# Nanobody variants against a bacterial HicA-family toxin

Target, an addiction module toxin of the HicA family: MKLPRDVSGRDLVKALCRDWGYRQVHQVGSHIILQTDTPQSHRISIPDHSRLRLGTFSAILRAVAQAKRVSKDDLLRSL

Starting nanobody (VHH): EVQLVESGGGVVQPGGSLRLSCAASGFTLDRGISYWYRQAAGIERELIASITRTGGTRYADSVKGRFTISRDNSENTMYLQMNSLRAEDTGLYYCVKERPVYGISSGSTAVWGQGTLVTVSS

The two are predicted to dock like this:
């Protein structure tokens, strides 16, 4: 699977909150802290960078896919 | 004004089938994640099925192969087709929808229906 190279942290936050049941609960420096409670409690930190490194972006997608019990392809289609 | 309303519950014999409906008003089901949960008496709610914006589905092992979640965006309604029903499937069935919450918030992202009762007994 090929990941887009130009996703910003704020774009990812927007998609997770809009489509995936996350809400912003805090910001710590350049990191935006999101929380979801459905299906289970999960908290994740998103760097507020204009361009996410691919390793970081991939790790976030994997964590969200596991927490929401959805495919990474579904997540990518929301972006 | 946002609301989810379940229907289609009832009494059915083991091995029978039911189709549950979940109609949304005040928002659309075409984005985010939608779920079916169930709750038997004295037990915590169980997540049994989910469907994503693009139609990706997941099921609990307890219902896999017997239940099918689906969505009709033109009718703004989600469904749960339940086949090969067992006594253990008896319970209150809820539909749930994640909705956006913007800004820093401690509020809930989920809208819950009132539930529809399914009783499987001979």
């Amino acid at each position: 699977m090929k990941l887009p190279r130009d996703v910003s942290g704020r774009d990812l936050v927007k998609a997770l909150c809009r489509d995936w049941g996350y809400r912003q609960v805090h910001q710590v420096g350049s990191h935006i802290i999101l929380q979801t409670d459905t299906p289970q409690s999960h908290r994740i930190s998103i760097p507020d960078h204009s361009r996410l490194r691919l390793g970081t972006f991939s790790a976030i997608l994997r964590a969200v896919a596991q927490a929401k019990r959805v495919s990474k392809d579904d997540l990518l289609r929301s972006l | 004004e946002v609301q989810l309303v379940e229907s289609g519950g009832g009494v059915v014999q083991p091995g029978g089938s039911l189709r549950l409906s979940c109609a949304a008003s005040g928002f659309t089901l075409d984005r985010g994640i939608s779920y079916w949960y169930r709750q038997a008496a004295g037990i915590e709610r169980e997540l049994i099925a989910s469907i994503t914006r693009t139609g990706g589905t997941r099921y609990a092992d307890s219902v896999k192969g017997r239940f099918t979640i689906s969505r009709d965006n033109s009718e703004n309604t989600m469904y749960l087709q339940m086949n090969s029903l067992r006594a253990e499937d008896t319970g209150l069935y809820y539909c749930v929808k994640e909705r956006p919450v913007y800004g820093i918030s401690s509020g809930s992202t989920a809208v819950w229906g009132q539930g529809t009762l399914v009783t499987v007994s001979s």

Residues are numbered sequentially along each chain, without an antibody numbering scheme. The target site combined the loop residues Trp20, Gly21, Thr38, Pro39 and Val70, a strand running from Arg23 to Val25, and charged helical residues including Arg18, Asp19, Lys68 and Asp74. All three binder CDRs reached this surface.

All structures and binding effects here are computed estimates that only experiments could confirm. Each mutant was built from, and compared with, the best binder so far, called the reference.

## Gly32 to Arg and Tyr35 to Gln

In CDR1, Gly32 grazed target Asp19, and Tyr35 rested on target Thr38. The mutant was predicted to be strongly deleterious. It could not be placed reliably on the target, so contacts could not explain the loss or separate the edits.

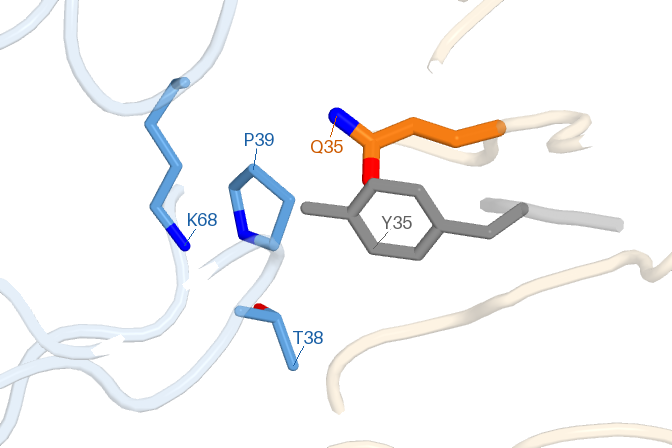
Tyr35 to Gln beside target Thr38, Pro39 and Lys68, with the old side chain gray, the new one orange and target residues blue. Here and below, any dashes link polar atoms that lie close in one sampled model; the discussion ignores those that don't recur across predictions.

## Gly56 to Thr

Gly56 in CDR2 only just reached target Asp74. Threonine was predicted to be neutral and was not kept. It lay against that aspartate and hydrogen-bonded to it, while binder Thr52 lost its bond there. One interaction probably just replaced another.

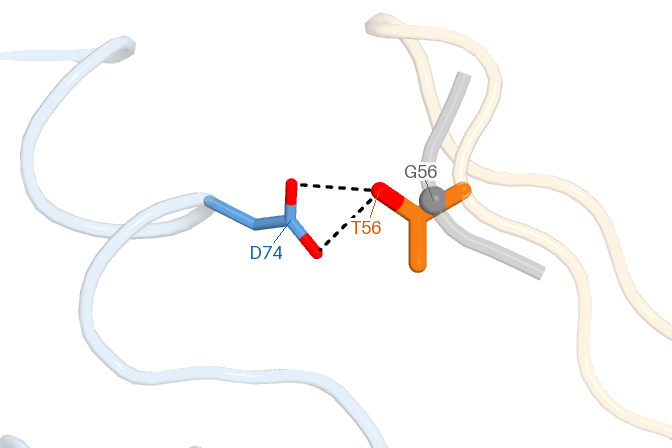
Gly56 to Thr, with target Asp74.

## Ser106 to Tyr

Ser106 in CDR3 made marginal contact with target Arg23. The tyrosine mutant was expected to be a weaker binder. Tyr106 reached target Lys14 and Cys17 and took over binder Ser105's backbone bond to target Gln24, while binder Ile104 left target Gln24 and Val25. Accommodating the ring may have disturbed the loop's fit along the strand.

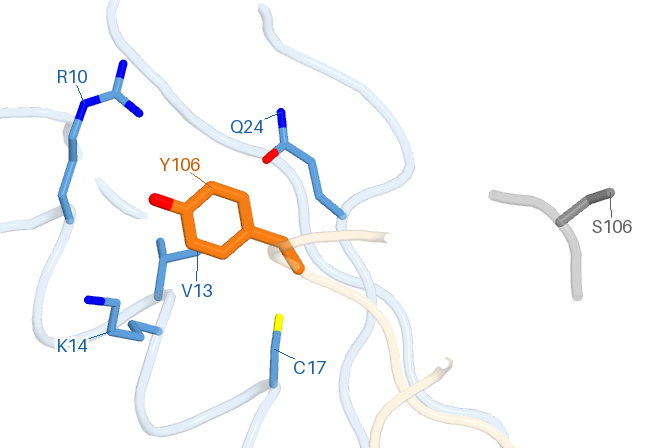
Ser106 to Tyr near target Lys14, Cys17 and Gln24, with the old binder overlaid on the new pose.

## Glu98 to Lys

Glu98 in CDR3 lay against target Gly21 and Thr38 and formed a salt bridge with target Lys68. Reversing its charge was predicted to impair binding severely. No dependable pose emerged, but repulsion between the two lysines was a plausible cause.

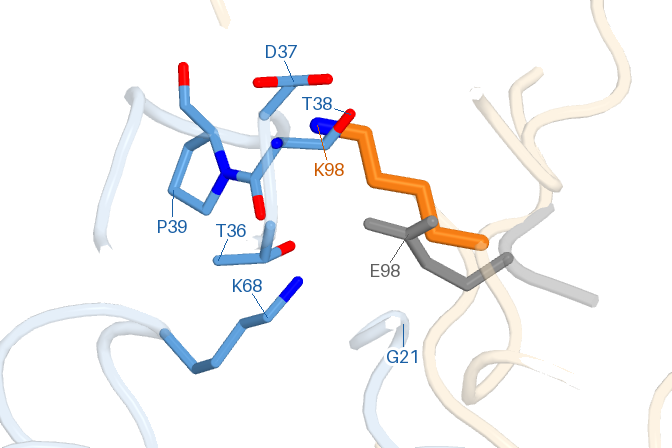
Glu98 to Lys, overlaid on the earlier pose, near target Gly21, Thr38 and Lys68.

## Thr52 to Arg and Ala110 to Thr

Thr52 in CDR2 sat among target Trp20, Val70 and Asp74, hydrogen-bonding to the last; Ala110 in CDR3 brushed target Thr38. Together the edits were predicted to destabilize the complex. The binding geometry was uncertain. Arginine may have been too long for the space, although neither edit was tried alone.

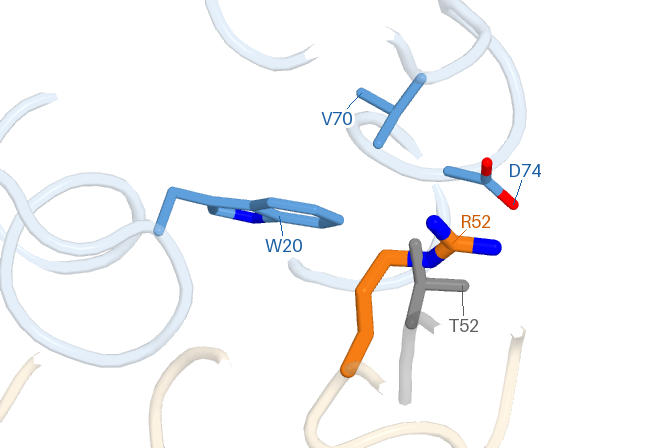
Thr52 to Arg, with target Trp20, Val70 and Asp74.

## Ser106 to Asp and Thr109 to Glu

Ser106 grazed target Arg23, whereas Thr109, also in CDR3, rested on target Gly21 and Arg23 and hydrogen-bonded to the glycine's backbone. This pair was predicted to be deleterious. Asp106 reached target Cys17 and Gln24, but Glu109 held no consistent contact, and binder Gly107 lost its bond to target Arg23. Losing threonine's close fit was a likely cost.

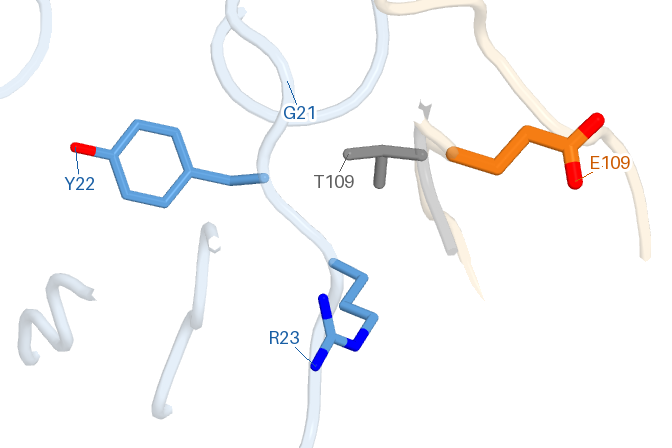
Thr109 to Glu, with target Gly21, Tyr22 and Arg23.

## Tyr35 to Trp and Ser106 to Trp

Tryptophans replaced Tyr35, which leaned on target Thr38, and Ser106, at the edge of target Arg23. A weaker binder was expected. Trp35 added target Pro39 and Lys68, and Trp106 met target Lys14 and Cys17, but binder Thr52 and Thr54 lost their hydrogen bonds to target Asp74. The added bulk may have shifted the binder unfavorably.

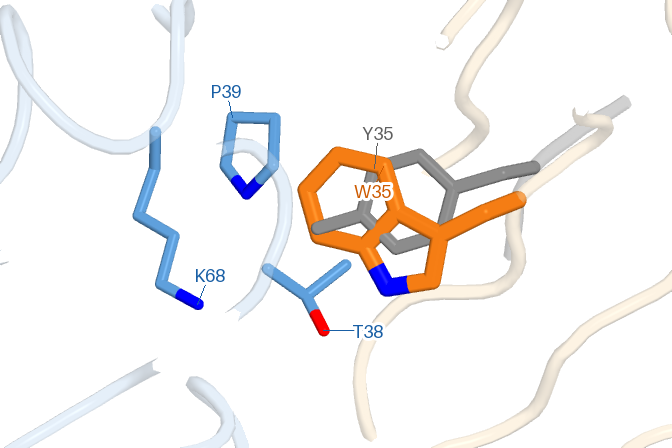
Tyr35 to Trp, with target Thr38, Pro39 and Lys68.

## Gly32 to Tyr and Gly107 to Gln

Gly32 lightly touched target Asp19, and the backbone of Gly107 in CDR3 hydrogen-bonded to target Arg23. Replacing both was predicted to destabilize the complex greatly. There was no trustworthy pose to inspect. Either side chain could have crowded the interface or restricted a backbone shape that glycine allowed.

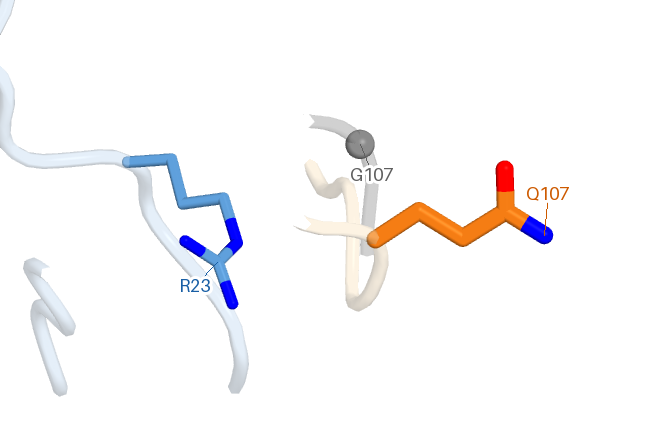
Gly107 to Gln, with target Arg23.

## Thr52 to Ala

Alanine removed the hydroxyl and methyl groups of Thr52, which touched target Trp20, Val70 and Asp74. Predicted binding was essentially unchanged, and the reference stood. Ala52 retained only the tryptophan contact, while several neighboring interactions rearranged. Threonine's hydrogen bond to target Asp74 therefore appeared dispensable.

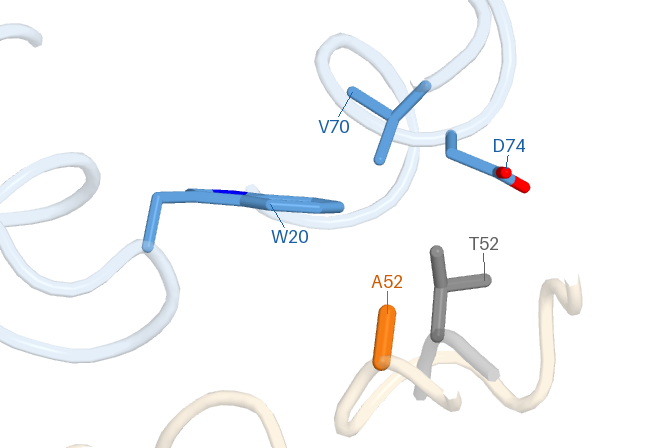
Thr52 to Ala, with target Trp20, Val70 and Asp74.

## Thr52 to Lys and Pro100 to Phe

Thr52 adjoined target Trp20, Val70 and Asp74, while Pro100 in CDR3 lay against target Arg18. The mutant was expected to be a much weaker binder. Its placement was unresolved; crowding at position 52, loss of proline's rigidity, or both might have been responsible.

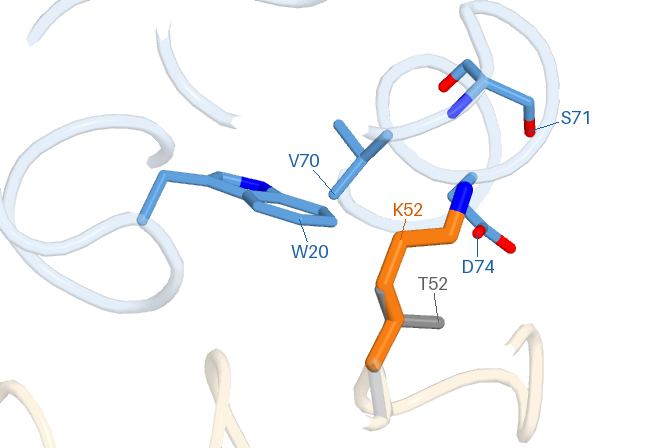
Thr52 to Lys, overlaid on the earlier pose, near target Trp20, Val70 and Asp74.

## Tyr102 to Phe and Ser106 to Asp

These CDR3 residues skimmed target Arg18 and Arg23, respectively. The edits were predicted to be neutral, leaving the starting design as the reference. Phe102 had no persistent contact and Asp106 stayed peripheral. This tolerance of aspartate suggested that Thr109 to Glu had been the costlier part of the earlier pair.

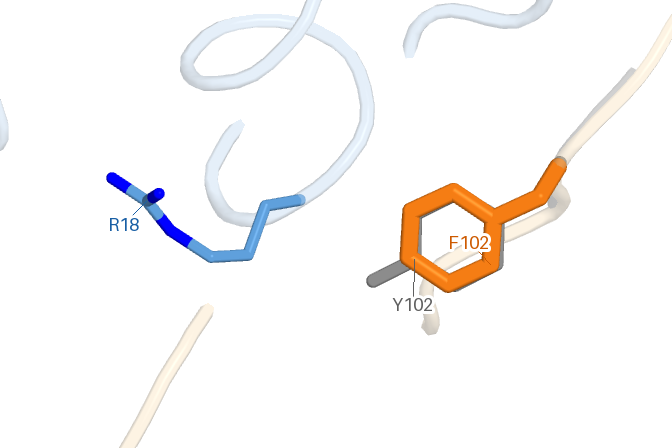
Tyr102 to Phe, with target Arg18.

## Arg53 to His and Gly56 to Thr

In CDR2, Arg53 hydrogen-bonded to the backbone of target Arg77, and Gly56 scarcely met target Asp74. The combination was predicted to improve binding and became the reference. His53 settled against target Asp19 and Trp20, while Thr56 bonded to target Asp74 in place of binder Thr52 and Thr54. Since Thr56 alone had been neutral, the gain probably came from the histidine ring's fit, alone or aided by the threonine.

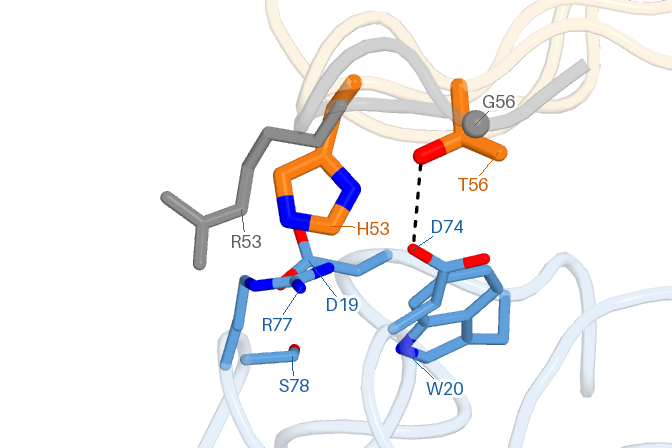
Arg53 to His and Gly56 to Thr, with target Asp19, Trp20, Asp74 and Arg77.

## Thr56 to Ser and Ser106 to Arg

Thr56 both touched and hydrogen-bonded to target Asp74; Ser106 still grazed target Arg23. The mutant was expected to bind about as well and was not adopted. Ser56 kept the hydrogen bond and Arg106 remained marginal, suggesting that threonine's methyl group added little.

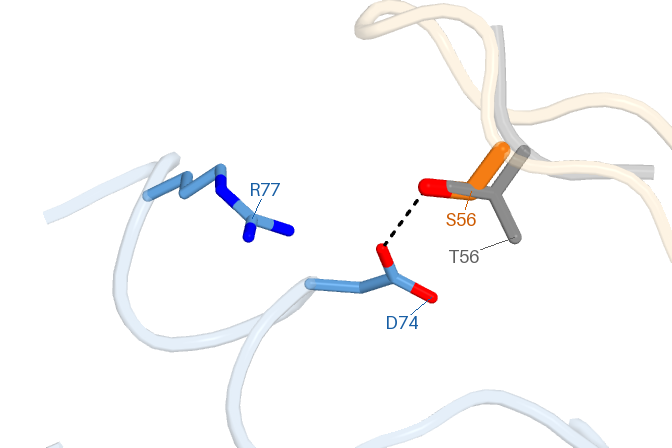
Thr56 to Ser, with target Asp74 and Arg77.

## Tyr35 to Phe and Gly107 to Glu

In the reference, Tyr35 covered target Thr38 and Pro39, and the Gly107 backbone bonded to target Arg23. These edits were predicted to stabilize the complex, and both were carried forward. Phe35 kept the ring's contacts, whereas Glu107 lost the backbone bond. New hydrogen bonds joined binder Gly32, Tyr37 and Glu98 to target Asp19, Pro39 and Thr38, respectively. Removing the hydroxyl may have allowed closer seating, or glutamate may have suited the nearby arginine; neither effect was isolated.

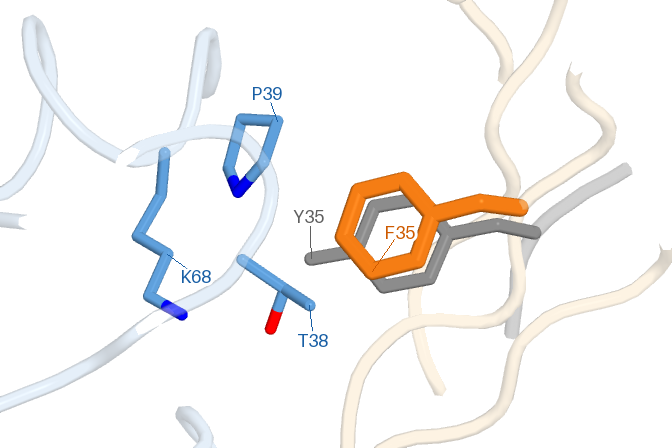
Tyr35 to Phe, with target Thr38, Pro39 and Lys68.

## His53 to Gln and Ser106 to Arg

His53 rested on target Asp19 and Trp20, with Ser106 just reaching target Arg23. The predicted effect was neutral, so the reference stayed. Gln53 kept the tryptophan contact and hydrogen-bonded to target Ser78 and the Asp74 backbone; Arg106 remained peripheral. Losses elsewhere, including binder Gly32's bond to target Asp19, may have offset these gains.

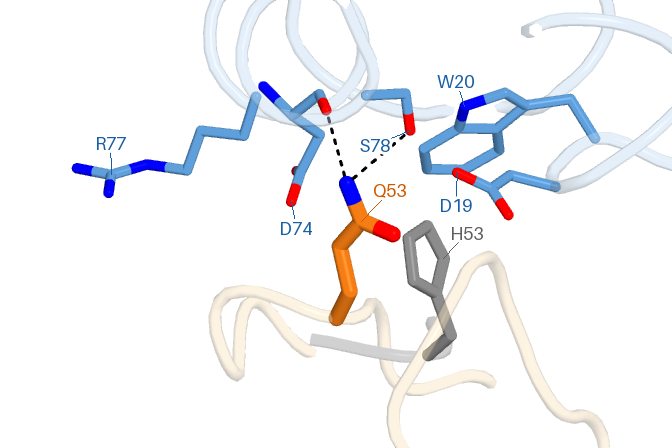
His53 to Gln, with target Asp19, Trp20, Asp74 and Ser78.

## Ile33 to Met

Ile33 in CDR1 contacted target Trp20 and Lys68. Methionine was predicted to be beneficial, making this mutant the reference. Met33 kept both contacts and added target Val70, while binder Glu98 gained a hydrogen bond to the target Gly21 backbone. The longer, unbranched side chain probably filled this hydrophobic patch more completely.

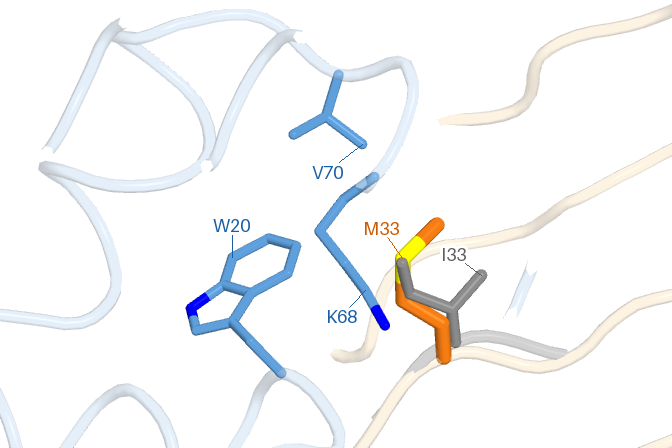
Ile33 to Met, with target Trp20, Lys68 and Val70.

## Thr52 to Phe and Ile104 to Leu

Thr52 now touched only target Trp20, and Ile104 in CDR3 only target Gln24. The pair was predicted to impair binding. Phe52 added target Asp74 and Leu104 added target Val25, but binder Gly32 and His53 lost contacts with target Asp19, and binder Arg31 no longer rested on target Arg18. The large ring may have pushed its neighbors away, though the leucine could also have contributed.

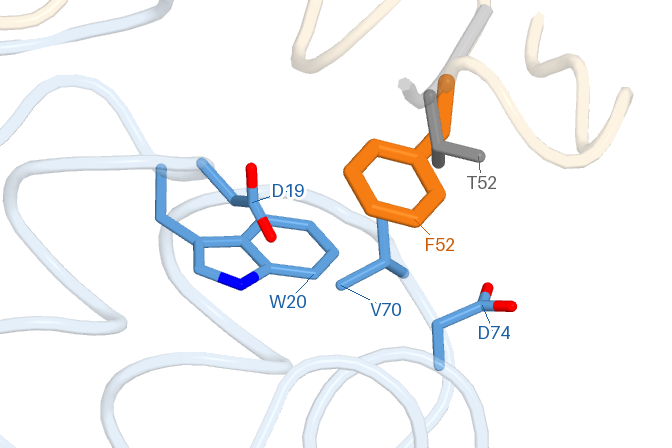
Thr52 to Phe, with target Asp19, Trp20, Val70 and Asp74.

## Glu98 to Leu

Glu98 hydrogen-bonded to target Gly21 and Thr38 and paired with target Lys68. Leucine was predicted to be highly deleterious. It still lay against the glycine and threonine but could form neither the hydrogen bonds nor the salt bridge. Together with the lysine mutant, this pointed to the carboxylate as the important feature.

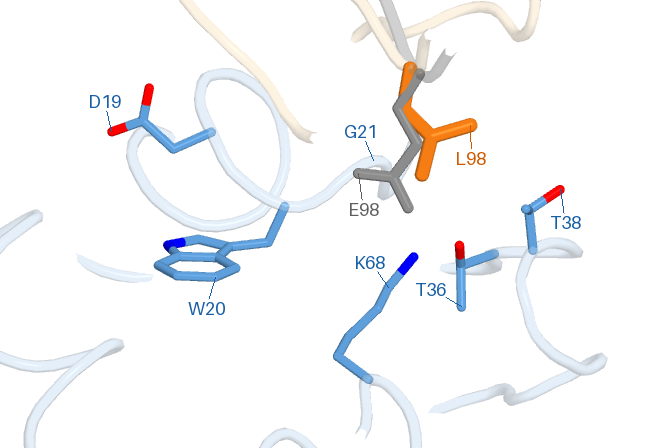
Glu98 to Leu, with target Gly21, Thr38 and Lys68.

## The final design and what the predictions favor

The best design was the Ile33 to Met mutant, which also carried Tyr35 to Phe, Arg53 to His, Gly56 to Thr and Gly107 to Glu. It was expected to be a far stronger binder than the start.

Final sequence: EVQLVESGGGVVQPGGSLRLSCAASGFTLDRGMSFWYRQAAGIERELIASITHTGTTRYADSVKGRFTISRDNSENTMYLQMNSLRAEDTGLYYCVKERPVYGISSESTAVWGQGTLVTVSS

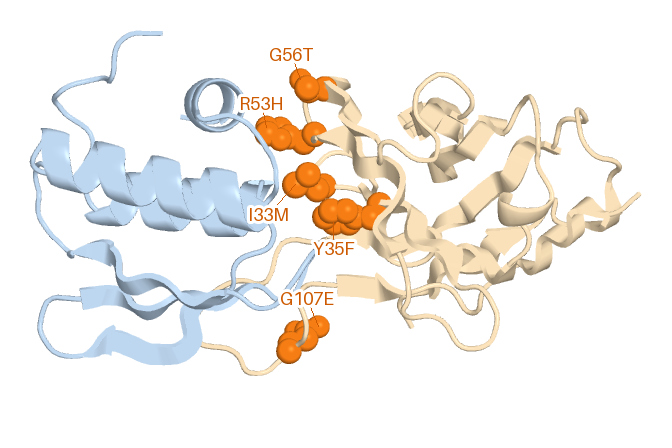
The whole final complex, with the target pale blue, the binder pale orange and side chains that differ from the start as orange spheres.

The predictions most clearly favored glutamate at binder position 98, facing target Lys68, Gly21 and Thr38. They also favored methionine at 33, reaching target Trp20 and Val70. Paired edits supported phenylalanine at 35 over target Thr38 and Pro39, histidine or glutamine at 53 beside target Trp20, and a small hydroxyl side chain at 56 for target Asp74. Threonine at 109 appeared worth keeping against target Gly21 and Arg23, and glutamate at 107 was at least tolerated.

Binder position 52 seemed best kept small: alanine was tolerated, whereas every pair containing arginine, lysine or phenylalanine there lowered predicted binding. Both pairs that replaced binder Gly32 fared very poorly, as did the one that replaced Pro100, although those edits were never isolated. Position 106 could accept either charge, but the predictions argued against large aromatic side chains there, even when they added contacts.